The target is a gammaproteobacterial molybdopterin synthase sulfur carrier subunit: MTIKLCFFARFREKLAINEESYTLESTTCTVEQLLMQLAARGEVWSSLFDGSQNVLVAINQNMATLTSSVSDGDEVAFFPPVTGG

The starting binder is an antibody Fv: VH: DVQLQESGPSLVKPSQTLSLTCSVTGDSIADYIWSWIRKFPGNRLEYMGYVSEDGSTLYNPSLKSRISITRDTSKNQYYLDLNSVTTEDTATYYCANMRRHYWGQGTLVTVSA VL: DIVLTQSPATLSVTPGNSVSLSCRASQSISKMLHWYQQKSHESPRLLIKYASTLESGIPSRFRGRGRGTRFRLSINSVETEDFGMYFCQQFGEELYTFGGGTKLEIK

Backbone model:
Amino acid sequence: MTIKLCFFARFREKLAINEESYTLESTTCTVEQLLMQLAARGEVWSSLFDGSQNVLVAINQNMATLTSSVSDGDEVAFFPPVTGG
Amino acid sequence: DVQLQESGPSLVKPSQTLSLTCSVTGDSIADYIWSWIRKFPGNRLEYMGYVSEDGSTLYNPSLKSRISITRDTSKNQYYLDLNSVTTEDTATYYCANMRRHYWGQGTLVTVSA
Amino acid sequence: DIVLTQSPATLSVTPGNSVSLSCRASQSISKMLHWYQQKSHESPRLLIKYASTLESGIPSRFRGRGRGTRFRLSINSVETEDFGMYFCQQFGEELYTFGGGTKLEIK
Repeated sequence: MTIKLCFFARFREKLAINEESYTLESTTCTVEQLLMQLAARGEVWSSLFDGSQNVLVAINQNMATLTSSVSDGDEVAFFPPVTGG
Repeated sequence: DVQLQESGPSLVKPSQTLSLTCSVTGDSIADYIWSWIRKFPGNRLEYMGYVSEDGSTLYNPSLKSRISITRDTSKNQYYLDLNSVTTEDTATYYCANMRRHYWGQGTLVTVSA
Repeated sequence: DIVLTQSPATLSVTPGNSVSLSCRASQSISKMLHWYQQKSHESPRLLIKYASTLESGIPSRFRGRGRGTRFRLSINSVETEDFGMYFCQQFGEELYTFGGGTKLEIK
């Protein structure tokens, strides 16, 4: 399946990319599994997506949970939790 | 640092419910998926299931309706209940965060009359 | 469920020699596989993540490779502290599973 990854705030800054077309080999994928695949790229990807930092995920502009499923053609956005400042 | 600690009885009688607590320090359990794994005599590992950050669960089909994994975010704890145990449930039980790779020390639970 | 088959069940080796352990998945899991070491009375210790990435603090004599359905863990010049159980674990689907393990023992 193919999805569009969108990176915001510190994720965009540290990765130096806004977005990416991403191909998954599996026919099923949860947000948790996607995060683990991104962390598998190593280096800055690992530090951003290995769970050491909080990450919020939206699928097609709707907030998702770690168990939410990702489907072919989805836009998946990654951004930090909003703090009051 | 994140630490996980299993607690509960070390001896349970057949047909009773095995109940364990995992106490988590260093992270809020509201932010992650939290797992239970057990190791049988003979060194076989079995993934039992998880409770997620929104309270949803997934259970190993081999355990079906016998297993319940719950949490209490105010205590930063999550729990394992395994009903109707037999001697085959004798194992070392671990709580774990499989994404962060944190494991508890493990607690041996023996099921014996 | 994704079944992981590890072989051999037991591997006897003299320290200094090299070994290779096998893990086969019942269906493709891409690189969604970890390798763990577990010594007696200890929790599992992560060695290799994502099939081939060495975990921080793990000696470079450990090497993982593979993708899809066939994975291997190599240990070059086995040391005495390397004896114990080795498990592969998949996370290619929501229900994680472990292989049956390979016991690495002194010959």

The site combines helical residues, including Glu32, Met36 and Ala40, with loops around Gly51 and Leu66. Binder residues carry HC (heavy chain) or LC (light chain) and are numbered sequentially along each chain; unprefixed residues are the target's. All structures and outcomes here come from prediction rather than measurement.

## Round 1

Q: HC Tyr50 rests against Thr67, HC Ser56 hydrogen-bonds to it, and LC Ser30 grazes Glu25. Would HC Tyr50Arg, HC Ser56Arg and LC Ser30Ala make a stronger or weaker candidate?

A: Neither; predicted binding is about equal, so the start remains the running best. LC Ala30 settles against Glu25, perhaps offsetting losses: neither new arginine holds Thr67, HC Arg99 loses its Glu32 salt bridge, and HC Arg100 its Gly51 hydrogen bond.

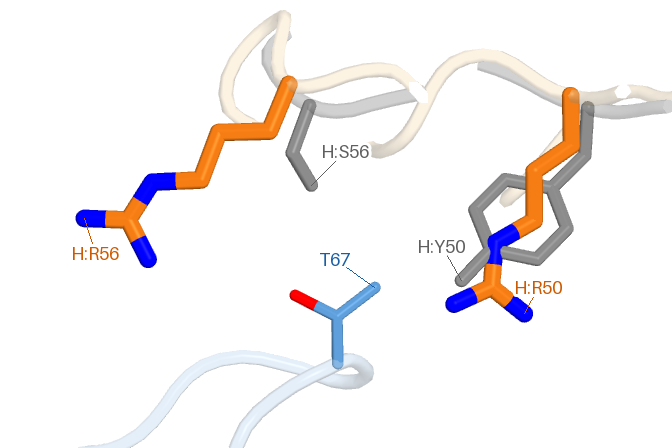
HC Ser56Arg and HC Tyr50Arg near Thr67, with old side chains gray, new ones orange and target residues blue. Throughout, dashed lines are the polar contacts of just the one model drawn; the text follows the consensus of the predictions, so the two can differ.

## Round 2

Q: HC Tyr50 touches Thr67, HC Arg100 meets Gly51 and Ser52, and LC Met32 meets Gln37. How do HC Tyr50Phe, HC Arg100Leu and LC Met32Tyr look for binding?

A: Poor; predicted binding deteriorates sharply. No reliable pose emerges, though leucine cannot replace arginine's hydrogen bond to the Gly51 backbone.

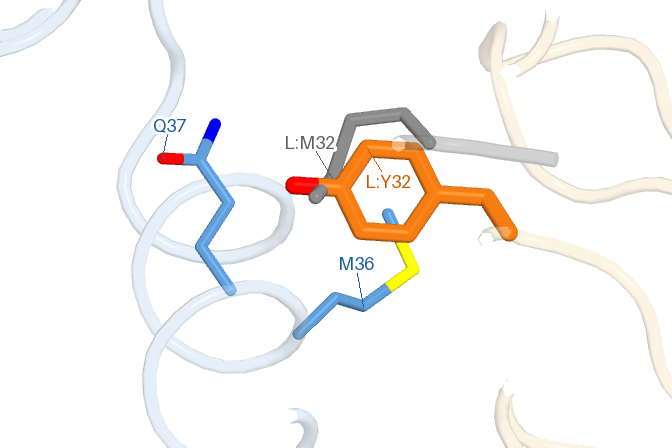
LC Met32Tyr beside Met36 and Gln37.

## Round 3

Q: HC Tyr32 hydrogen-bonds to the Gly51 backbone, LC Glu94 grazes Thr30 and Gln33, and LC Tyr96 skims Glu32 and Met36. What do HC Tyr32Gln, LC Glu94Arg and LC Tyr96His do?

A: They impair predicted binding. LC Arg94 leans on Thr30, but probably cannot repay the loss of that Gly51 bond, the HC Ser56 bond to Thr67 and the HC Arg99 salt bridge.

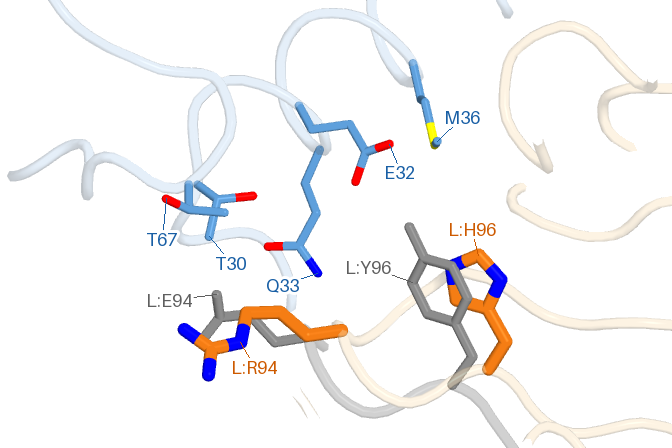
LC Glu94Arg and LC Tyr96His with Thr30, Glu32 and Met36.

## Round 4

Q: HC Arg100 bonds to Gly51, LC Glu93 brushes Gln33, and LC Tyr96 skims Glu32 and Met36. HC Arg100Tyr, LC Glu93His and LC Tyr96Leu: keep or toss?

A: Toss; modelled binding is far worse. Without a dependable pose, contacts cannot say why.

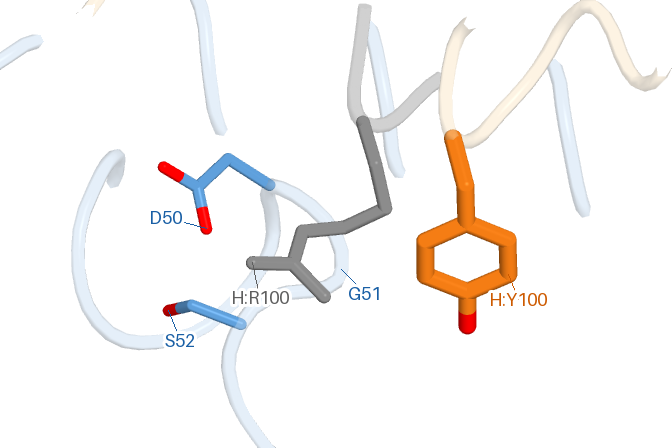
HC Arg100Tyr beside Asp50, Gly51 and Ser52.

## Round 5

Q: HC Asp54 hydrogen-bonds to Thr65, LC Met32 touches Gln37, and LC His34 has no lasting contact. Would HC Asp54Ala, LC Met32Ile and LC His34Ala strengthen or weaken binding?

A: Strengthen it, by prediction, and this becomes the running best. HC Ala54 still rests on Thr65, LC Ile32 adds Met36, and LC Ala34 stays unengaged. Alanine may avoid the cost of stripping water from a charged group.

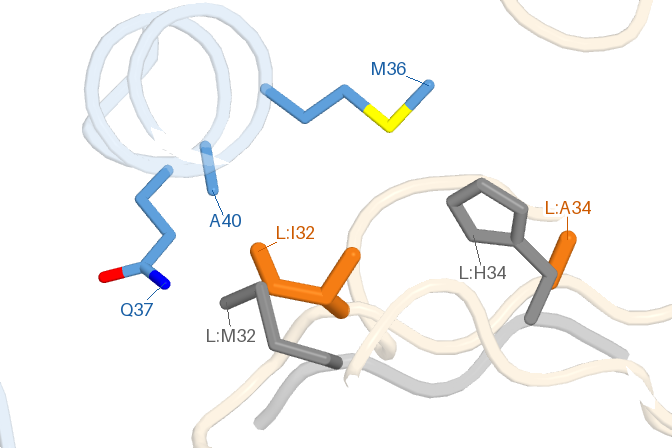
LC Met32Ile and LC His34Ala with Met36, Gln37 and Ala40.

## Round 6

Q: HC Glu53 bonds to the Leu66 backbone, HC Arg99 to Glu32 and the Phe49 backbone, and the LC Gly92 backbone to Gln33. How do HC Glu53Asp, HC Arg99Leu and LC Gly92Phe look?

A: Poor; computed binding falls steeply. The pose is uncertain, but leucine's inability to form a salt bridge is one plausible cause.

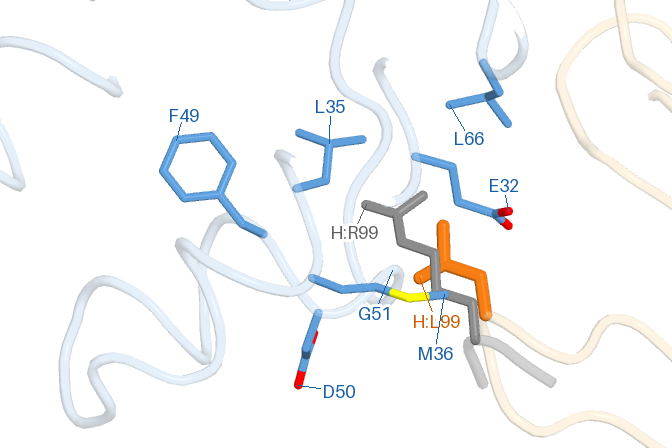
HC Arg99Leu among Glu32, Leu35, Met36 and Phe49.

## Round 7

Q: HC Tyr50 and HC Ser56 hold Thr67, while HC Arg99 pairs with Glu32. What do HC Tyr50Leu, HC Ser56His and HC Arg99Asn do?

A: They greatly impair predicted binding, leaving no trustworthy pose. Short, neutral asparagine probably substitutes badly for arginine, though the other mutations may contribute.

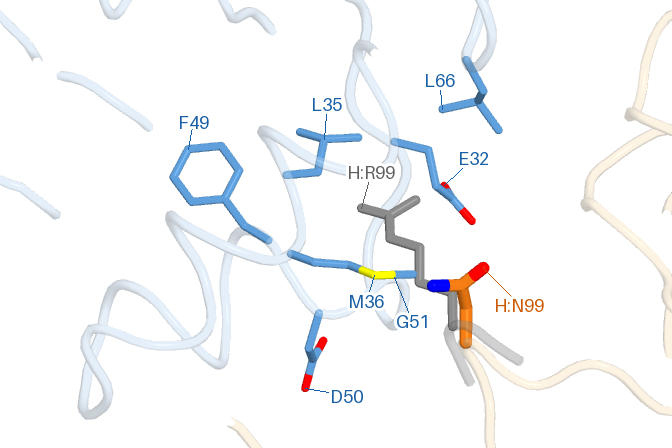
HC Arg99Asn, overlaid on the earlier pose, near Glu32 and Phe49.

## Round 8

Q: HC Ile33 lies against Glu32 and Leu66, HC Glu53 bonds to Leu66, and HC Ala54 touches Thr65. HC Ile33Tyr, HC Glu53Val and HC Ala54His: keep or toss?

A: Toss; expected binding worsens greatly. No clear pose results, so crowding by the two rings is only a guess.

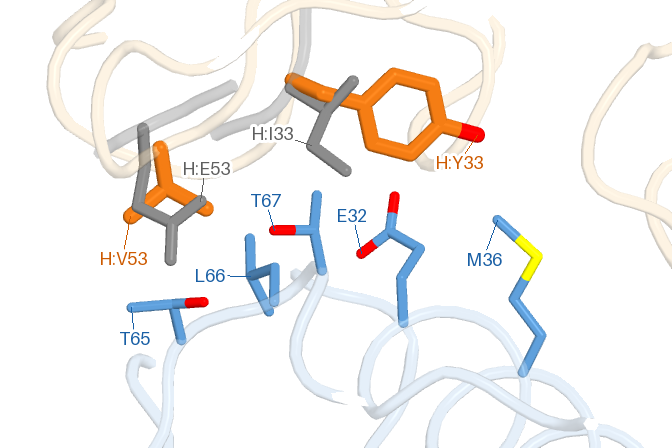
HC Ile33Tyr and HC Glu53Val, overlaid on the earlier pose, near Glu32 and Leu66.

## Round 9

Q: HC Tyr50 contacts Thr67, HC Glu53 contacts Leu66, and LC Gly92 bonds to Gln33. Would HC Tyr50Lys, HC Glu53Asp and LC Gly92Thr give a stronger or weaker candidate?

A: Much weaker, the prediction suggests. HC Asp53 and LC Thr92 preserve the hydrogen bonds. HC Lys50 pairs with Glu32, while HC Arg99 loses that partner and HC Tyr32 its Gly51 bond. Lysine may be displacing a more useful salt bridge.

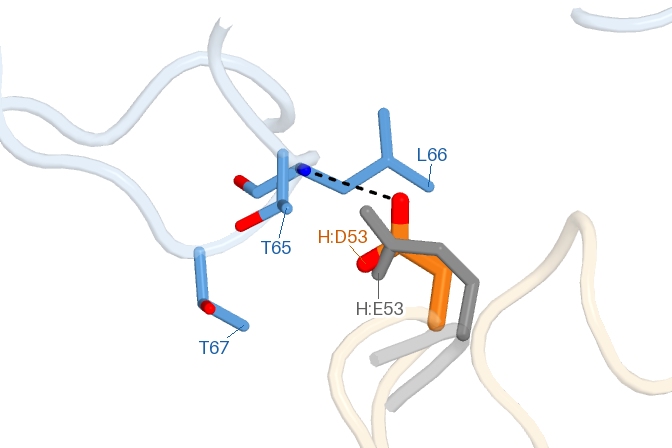
HC Glu53Asp beside Thr65, Leu66 and Thr67.

## Round 10

Q: HC Arg100 lies along Gly51 and Ser52, LC Lys31 has no stable contact, and LC Gly92 bonds to Gln33. How do HC Arg100Tyr, LC Lys31Met and LC Gly92Thr look?

A: Poor; modelled binding deteriorates badly, with no settled pose. Every variant replacing HC Arg100 fares similarly, suggesting this loop suits arginine, though none isolates it.

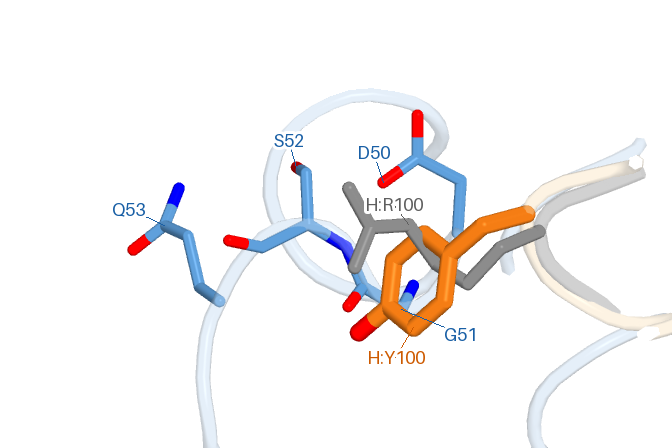
HC Arg100Tyr, overlaid on the earlier pose, near Gly51 and Ser52.

## Round 11

Q: HC Ala54 rests on Thr65. What does the lone reversal HC Ala54Asp do?

A: It severely impairs predicted binding, although the hydrogen bond to Thr65 returns. Partly burying a carboxylate beside acidic HC Glu53 may cost more than that bond repays. This points to HC Ala54 as a source of the gain in round 5.

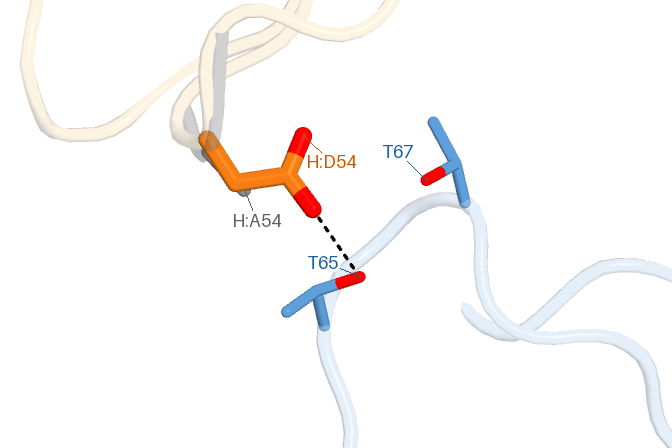
HC Ala54Asp beside Thr65 and Thr67.

## Round 12

Q: HC Glu53 bonds to Leu66, HC Arg99 to Glu32 and Phe49, and LC Ile32 touches Met36 and Gln37. HC Glu53Asp, HC Arg99Leu and LC Ile32Met: keep or toss?

A: Toss; computed binding is far worse. HC Asp53 retains the Leu66 bond and LC Met32 retains Gln37. HC Leu99 fits against Glu32, Met36, Asp50 and Gly51, but nonpolar contact apparently cannot replace arginine's salt bridge and hydrogen bond.

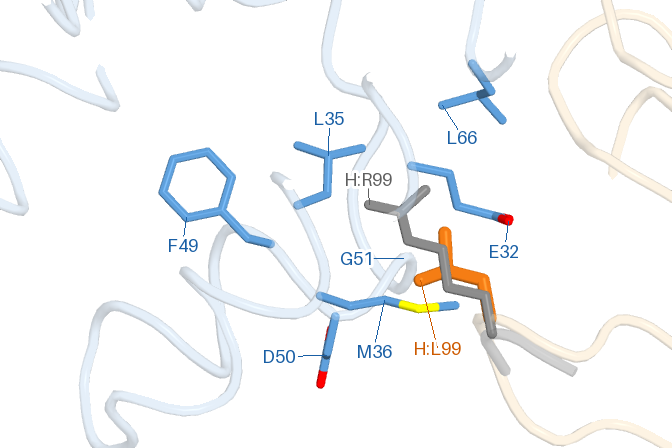
HC Arg99Leu with Glu32, Met36, Asp50 and Gly51.

## Round 13

Q: HC Arg99 pairs with Glu32, LC Lys31 lacks a steady partner, and LC Gly92 bonds to Gln33. Would HC Arg99His, LC Lys31Met and LC Gly92Asn strengthen or weaken binding?

A: Weaken it greatly, by prediction. The pose is unresolved; histidine, shorter and mostly neutral, may be unable to hold Glu32.

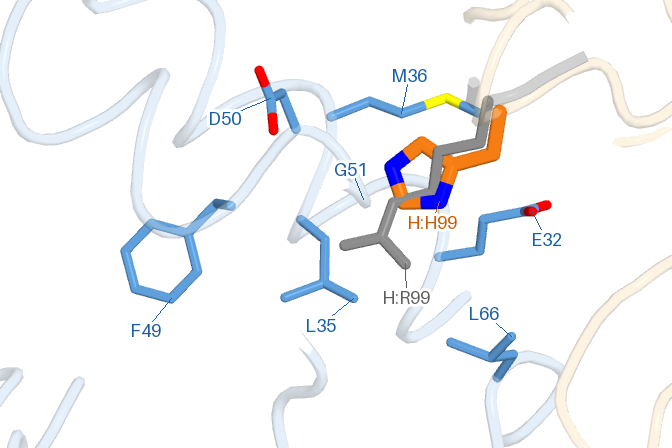
HC Arg99His near Glu32, Leu35 and Phe49.

## Round 14

Q: HC Asp31 grazes Leu66, LC Ser30 grazes Glu25, and LC Gly92 bonds to Gln33. How do HC Asp31Glu, LC Ser30Phe and LC Gly92Leu look?

A: Poor; expected binding drops sharply, without a credible pose. LC Gly92 may supply backbone flexibility that other residues lack, but it is never mutated alone.

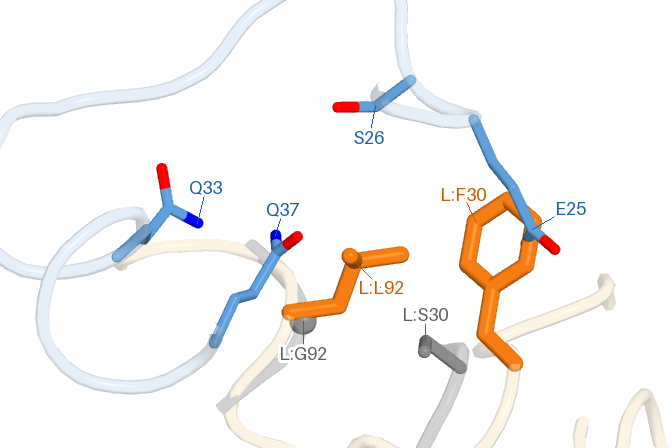
LC Ser30Phe and LC Gly92Leu, overlaid on the earlier pose, near Glu25 and Gln33.

## Round 15

Q: HC Glu53 lies against Leu66 and hydrogen-bonds to its backbone. What does HC Glu53Val do alone?

A: It greatly impairs modelled binding, and the pose becomes uncertain. Valine's side chain cannot hydrogen-bond, so this loop probably needs a polar partner. This mutation could by itself account for round 8.

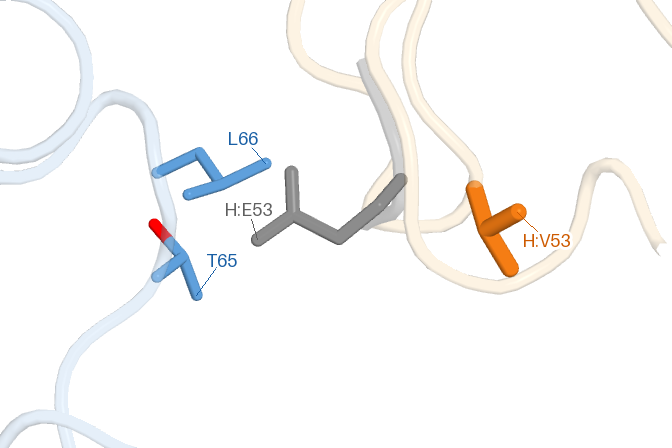
HC Glu53Val, overlaid on the earlier pose, near Thr65 and Leu66.

## Round 16

Q: LC Ile32 touches Met36 and Gln37. LC Ile32Met: keep or toss?

A: Keep; predicted binding improves, giving a new running best. Methionine touches only Gln37, so contacts do not explain the gain; its flexible, unbranched chain may fit the helix more easily. Isoleucine seems to have been a passenger in round 5.

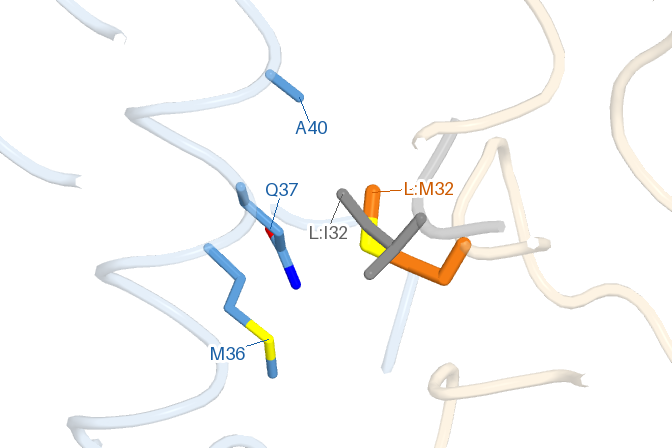
LC Ile32Met beside Met36, Gln37 and Ala40.

## Round 17

Q: LC Ala34 has no lasting contact, LC Thr53 brushes Ala40, and LC Phe91 rests on Met36. Would LC Ala34His, LC Thr53Ile and LC Phe91Thr make a stronger or weaker candidate?

A: Stronger, the prediction suggests, and all three enter the running best. LC Ile53 settles on Ala40, LC Thr91 keeps Met36, and LC His34 stays unengaged. LC Met32 also gains Met36, and HC Glu53 gains Thr65. A snugger nonpolar fit along the helix is plausible, but no single mutation can take the credit.

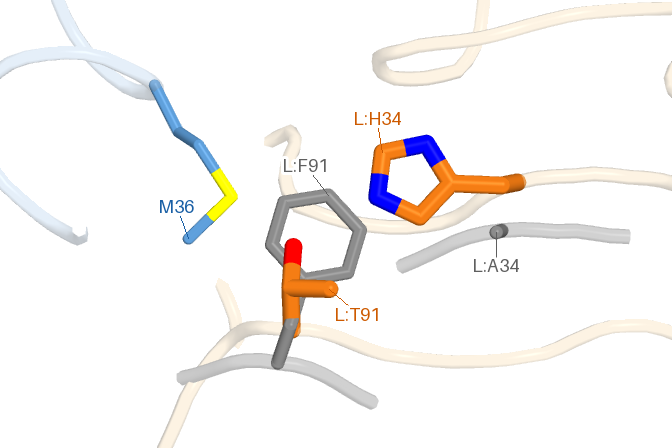
LC Phe91Thr and LC Ala34His with Met36.

## Round 18

Q: HC Tyr32 bonds to Gly51, HC Arg99 pairs with Glu32, and LC Thr91 touches Met36. How do HC Tyr32Asn, HC Arg99Tyr and LC Thr91Glu look?

A: Poor; computed binding deteriorates greatly, with no reliable pose. Removing the salt bridge and placing a charge beside Met36 may both hurt.

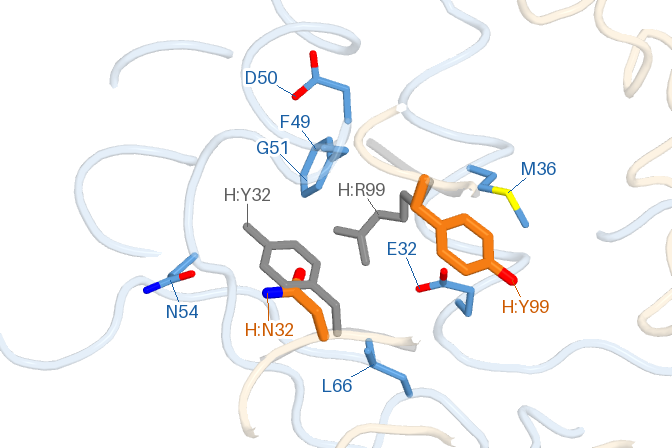
HC Arg99Tyr and HC Tyr32Asn, overlaid on the earlier pose, near Glu32 and Gly51.

## What the target wants

The overall best comes from round 17 and is predicted to bind far better than the start. Its net mutations are HC Asp54Ala, LC Thr53Ile and LC Phe91Thr.

Its sequence is: VH: DVQLQESGPSLVKPSQTLSLTCSVTGDSIADYIWSWIRKFPGNRLEYMGYVSEAGSTLYNPSLKSRISITRDTSKNQYYLDLNSVTTEDTATYYCANMRRHYWGQGTLVTVSA VL: DIVLTQSPATLSVTPGNSVSLSCRASQSISKMLHWYQQKSHESPRLLIKYASILESGIPSRFRGRGRGTRFRLSINSVETEDFGMYFCQQTGEELYTFGGGTKLEIK

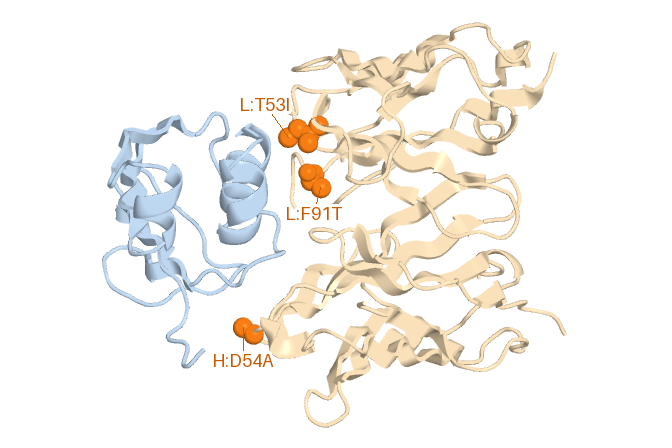
The final complex, with the target pale blue, the binder pale orange and side chains that differ from the start as orange spheres.

Single mutations give the firmest lessons. The predictions favor glutamate over valine at HC 53, bonding to the Leu66 backbone; small, neutral alanine over aspartate at HC 54, against Thr65; and flexible methionine over isoleucine at LC 32, beside Met36 and Gln37.

On the less direct evidence of combined mutations, they favor HC Arg99 paired with Glu32, HC Tyr32 and HC Arg100 along the Gly51 loop, HC Ile33 and HC Tyr50 against Leu66 and Thr67, and glycine at LC 92. Uncharged LC Tyr50, LC Ile53 and LC Thr91 cover the helix from Met36 to Ala40.

The predictions argue against replacing either interface arginine on the HC, adding a rival positive charge near Glu32, or accepting an acid at HC 54 for the sake of a hydrogen bond.